# Mutating a nanobody against a DUF5615 family PIN-like protein

Target, a DUF5615 family PIN-like protein from Bacteroidota: MKLLLDENLPKRLKSDLINHEVYTSAEMNWAGVTNGKLLELLVANNFDALLTFDKNLQYQQNFKHYSISVLVLTASDNRYQTLKPLMEKVKQLLVGDLSPGPIEVNLQ

Starting nanobody: QVQLQESGGGLVQAGGSLRVSCAASGRTFGLRAMAWFRQAPGKEREFLAAMLRGGGPDYGDSVRGRFTISRDYAKNSVDLQLDGLRPEDTAVYYCAATTRNVRVDRAEGYGYWGQGTQVTVSS

Residues are numbered sequentially along each chain, without an antibody numbering scheme. The site centered on the target's Lys64–Ile68 loop, flanked by its Asn46–Asp48 segment and Pro100. The binder's CDR3 ran along this loop, with CDR1 and CDR2 alongside. All structures and effects described here came from comparing computed models, and none was measured. Each candidate was made from, and judged against, the best binder so far, called the working design.

1. The first candidate carried G109E in CDR3, where the glycine had no stable contact with the target. The mutation appeared inconsequential for predicted binding and was not kept. Glu109 only grazed the target's Val43, which offers a carboxylate no partner.

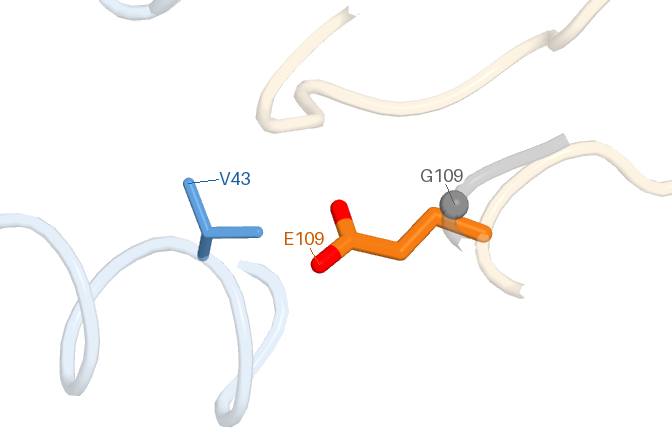
G109E near target Val43, with the old side chain in gray, the new one in orange and target residues in blue. The close-ups each come from a single predicted structure, whose polar contacts are dashed; a bond that most other predictions lack is treated as absent in the text.

2. R53E reversed the charge of a CDR2 arginine that brushed the target's Asp97, Leu98 and Pro100. For this variant, modelled binding persisted about unchanged, and the working design stood. Glu53 grazed only target Pro100, and the binder's Arg32 lost its salt bridge to target Asp48. Neither arginine's contacts seemed essential in this pose.

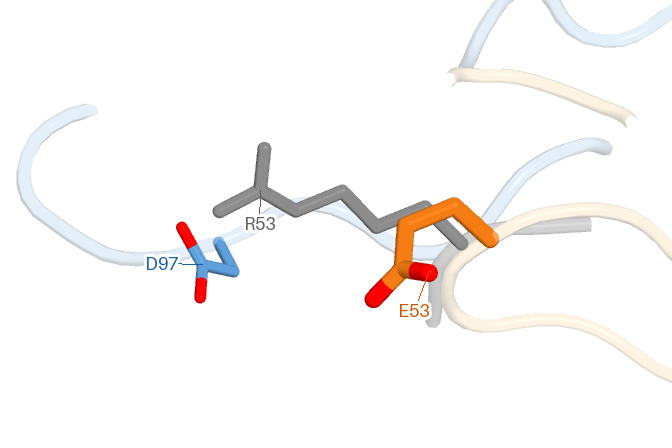
R53E with target Asp97.

3. R100Q replaced a CDR3 arginine that hydrogen-bonded to the target's Asn46 and lay against it. The mutation was expected to weaken the complex and was discarded. The variant could not be placed reliably. Glutamine also donates hydrogen bonds, but may have lacked the necessary reach.

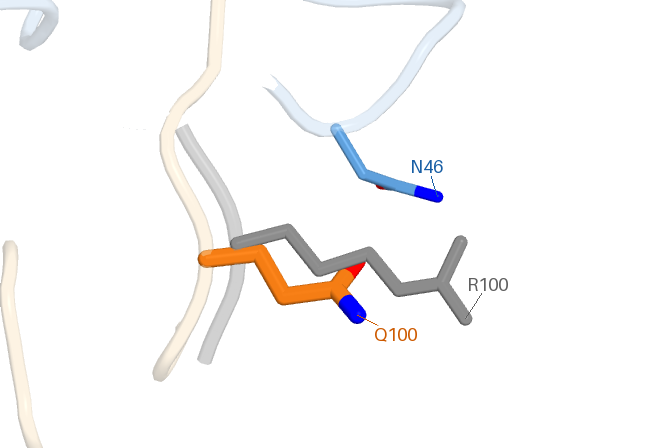
R100Q with target Asn46.

4. Y59H altered a CDR2 tyrosine that lightly touched the target's His65. The predicted verdict was an improved binder, which became the working design. His59 made no lasting contact. The binder's Arg32, however, exchanged its salt bridge with target Asp48 for hydrogen bonds to target Ser69 and the backbones of Ser67 and Leu98, while the binder's Asp58 lost some contact with target His65. The benefit was probably indirect, arising from this rearrangement.

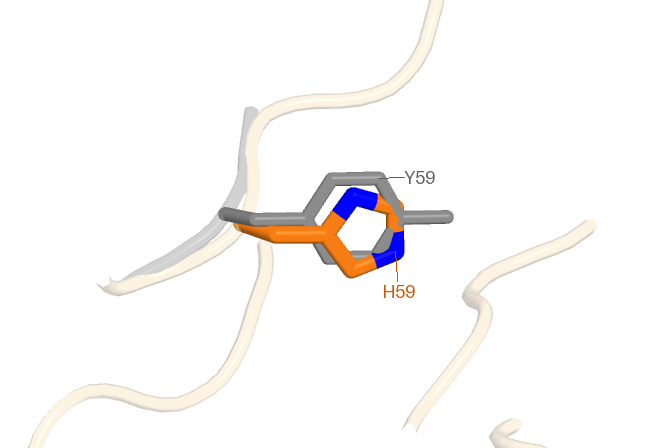
Y59H, with no target residue close enough to draw.

5. G56K put a long, charged side chain on a CDR2 glycine that made no consistent target contact. The computed effect on affinity was detrimental, so Gly56 stayed. No dependable pose emerged. Lysine may have crowded the site, repelled the target's nearby Lys64, or disfavored a turn that needed glycine.

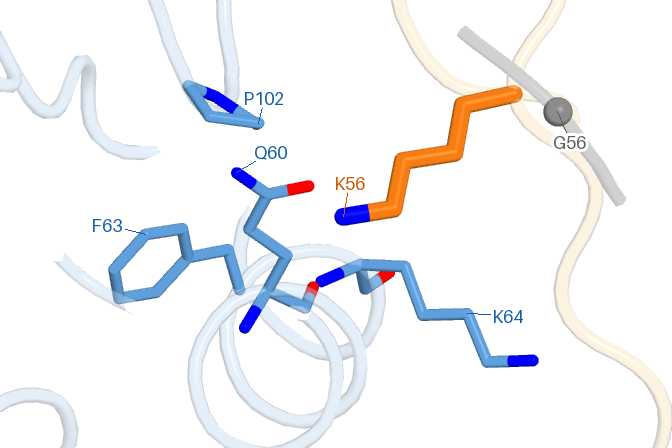
G56K with target Gln60, Phe63, Lys64 and Pro102.

6. L52F enlarged a CDR2 leucine that rested on the target's Lys64, Ser67 and Pro100. When it was introduced, the predicted complex was much weaker, and the candidate was dropped. Its position on the target became uncertain, suggesting that the space between the two target loops could not take an aromatic ring.

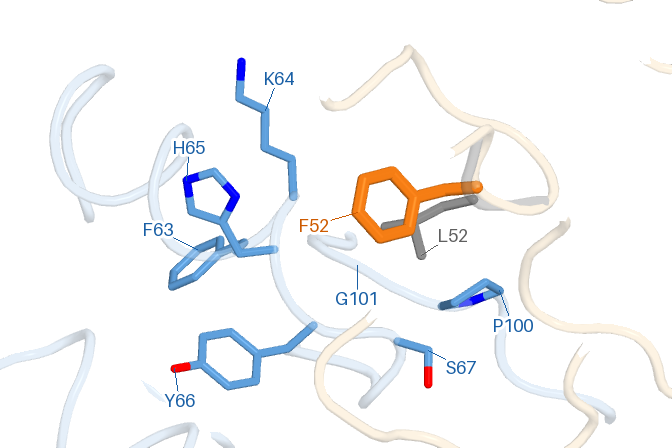
L52F with target Phe63 to Ser67, Pro100 and Gly101.

7. D58E lengthened a CDR2 aspartate that hydrogen-bonded to the target's His65. It appeared highly detrimental to predicted binding and was rejected. The model found no convincing arrangement. Since the charge was preserved, the extra methylene probably misplaced the carboxylate.

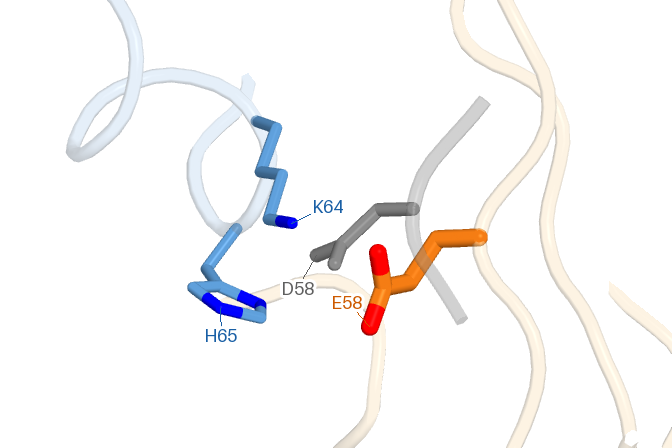
D58E with target Lys64 and His65.

8. V102I added a carbon to a CDR3 valine whose main chain hydrogen-bonded to the target's Ser67, including a backbone-to-backbone bond. In the model, binding probably improved, and this became the working design. Ile102 made the same bonds, so the contacts did not explain the gain. Isoleucine may have preserved valine's preference for an extended backbone while covering a little more surface.

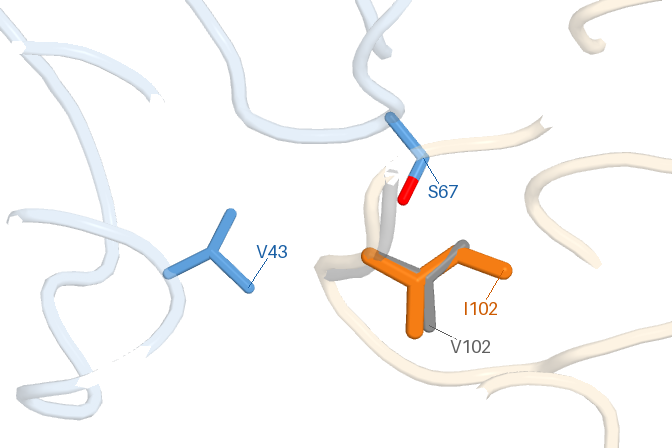
V102I with target Val43 and Ser67.

9. R32H shortened the CDR1 arginine that hydrogen-bonded to the target's Ser69 and the backbones of Ser67 and Leu98, and lay against Ser67 and Pro100. It was expected to weaken the complex severely, and Arg32 was retained. His32 held no contact, and the binder's Arg53 lost a salt bridge it had by then formed with target Asp97. Bonds gained by the binder's Asp58, Asp61 and Arg100 did not compensate. Histidine was presumably too short to bridge the target's loops.

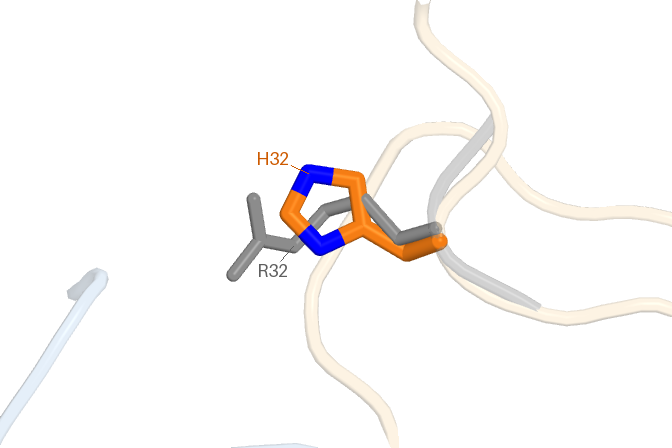
R32H, with no target residue within drawing range.

10. This candidate combined N101P and I102V in CDR3. Asn101 had hydrogen-bonded to the backbone of target Phe47 and leaned on target Ile68, while Ile102 bonded to target Ser67. The predicted verdict was a greatly impaired binder, and neither mutation was kept. No reliable pose was obtained. Valine had been accommodated earlier, making proline the likelier cause, since it lacks hydrogen-bond donors and constrains the backbone.

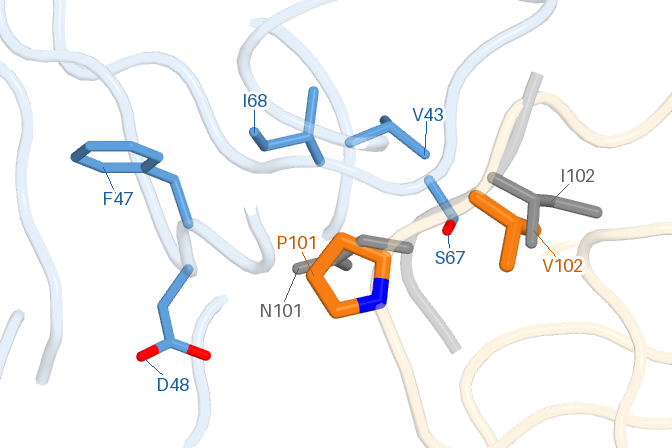
N101P and I102V with target Val43, Phe47, Asp48, Ser67 and Ile68.

11. T99S removed a methyl group from a CDR3 threonine with no persistent target contact. The expected effect on affinity was detrimental, and Thr99 remained. Ser99 made no stable contact either, so the interface offered no explanation. The branched threonine may have helped to shape the loop.

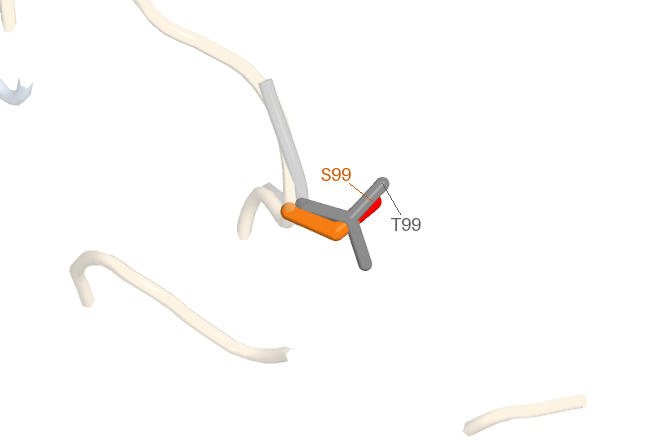
T99S, with no target residue near enough to show.

12. L52V and H59Y were made together in CDR2. Leu52 had rested on the target's Lys64, Ser67 and Pro100, whereas His59 had no regular partner. With both introduced, the modelled complex was tighter, and it became the working design. Val52 still covered target Ser67 and Pro100, and Tyr59 again brushed target His65. The binder's Asp61 regained its original salt bridge to target Lys64, and its Arg100 the bond to target Asn46, although its Arg32 and Arg53 shed some contacts. The smaller valine may have eased the fit, but neither mutation was tested alone in this background.

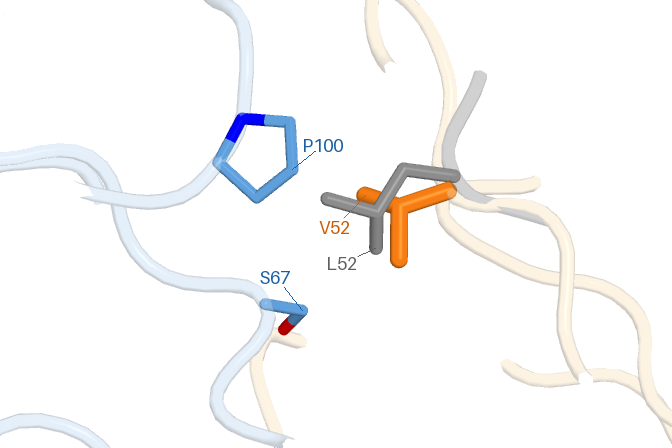
L52V with target Ser67 and Pro100.

13. D105Y placed an aromatic ring in CDR3, where the aspartate lay against the target's His65. It appeared very harmful to predicted binding and was set aside. The variant had no trustworthy pose. Added bulk, loss of the carboxylate, or both could have been responsible.

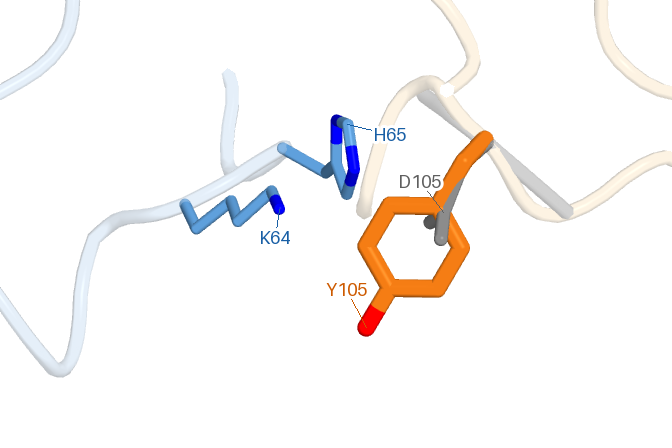
D105Y with target Lys64 and His65.

14. V52T exchanged a methyl for a hydroxyl on the CDR2 valine covering the target's Ser67 and Pro100. For this variant, computed binding deteriorated sharply, so Val52 stayed. Thr52 touched the same residues, and the binder's Arg100 gained a main-chain bond to target Ser67. However, the binder's Asp61 lost target Lys64, and its Arg103 and Asp105 no longer rested on target His65. With size nearly constant, the likely cause was a polar group in a spot suited to hydrocarbon.

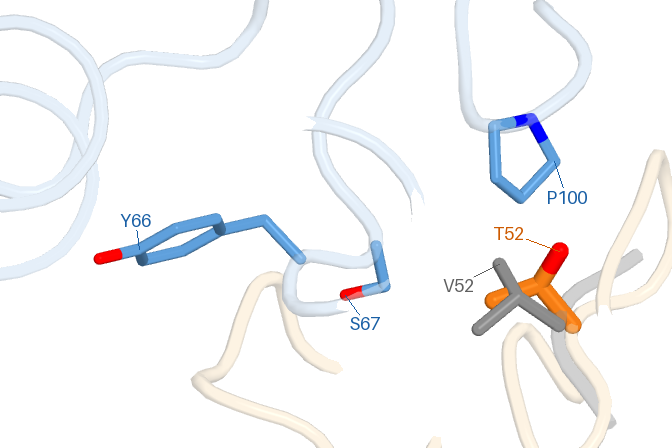
V52T with target Tyr66, Ser67 and Pro100.

15. Y59R and R100E were combined. In CDR2, Tyr59 had grazed target His65, and in CDR3, Arg100 had hydrogen-bonded to target Asn46. The pair was expected to weaken the complex greatly and was not carried forward. The binder could not be positioned with confidence. The loss agreed with the result for R100Q, but Arg59 may also have contributed.

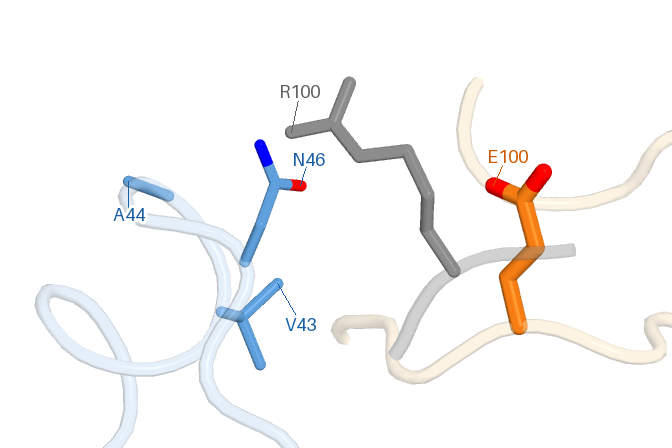
R100E with target Val43, Ala44 and Asn46.

16. D105V put a small hydrophobic residue in place of the CDR3 aspartate beside the target's His65. The predicted verdict was a badly impaired binder, and Asp105 was retained. Again no credible pose resulted. Because valine and tyrosine fared alike despite their different sizes, the carboxylate itself probably mattered.

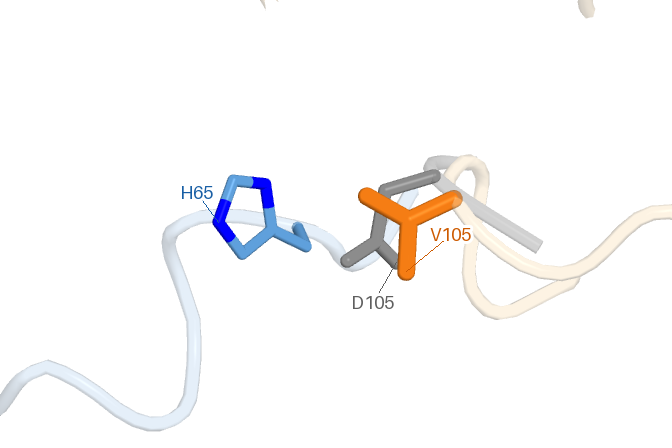
D105V with target His65.

17. G55N added a side chain to a CDR2 glycine that skimmed the target's Ser99 and Pro100. The modelled effect on affinity was strongly detrimental, and the working design stood. Asn55 only brushed target Phe63, Lys64, Gly101 and Pro102. Some packing was gained elsewhere, but the binder's Asp61 and Arg100 lost their bonds to target Lys64 and Asn46. The side chain probably nudged the binder out of position.

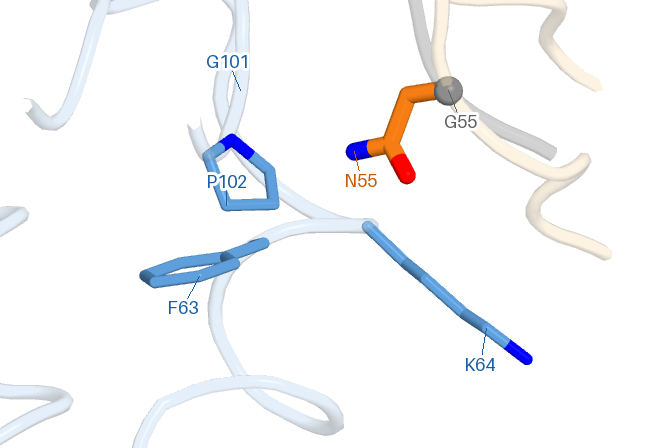
G55N with target Phe63, Lys64, Gly101 and Pro102.

The best design overall was candidate 12: QVQLQESGGGLVQAGGSLRVSCAASGRTFGLRAMAWFRQAPGKEREFLAAMVRGGGPDYGDSVRGRFTISRDYAKNSVDLQLDGLRPEDTAVYYCAATTRNIRVDRAEGYGYWGQGTQVTVSS

It differed from the start only by L52V and V102I, since Y59H had been reversed. Its interface was modelled with confidence, and its predicted binding was far better than that of the starting nanobody.

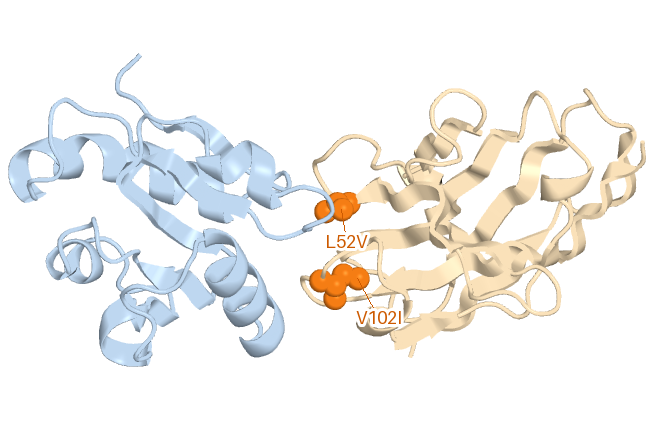
The final complex, with the target in pale blue, the binder in pale orange and the side chains that differ from the start as orange spheres.

The predictions favored a binder whose CDR3 paired its backbone with the target's His65 and Ser67, through Val104 and a branched hydrophobic residue at 102, preferably isoleucine. Over target Ser67 and Pro100, binder position 52 suited a compact nonpolar side chain, with valine in the best design. Long arginines were favored at binder positions 32, reaching target Ser67, Ser69 and Leu98, and 100, reaching target Asn46. Target His65 was best flanked by the binder's short aspartates at 58 and 105. The binder's Asn101 bonded to the target backbone at Phe47 and Asp48, and its framework Asp61, never mutated, paired with target Lys64.

The predictions argued against aromatic bulk or a hydroxyl at binder position 52, shorter residues at 32 or 100, a longer acid at 58, hydrophobic replacements at 105 and probably proline at 101. They also favored keeping the binder's Gly55, Gly56 and Thr99, although these had little or no direct contact with the target.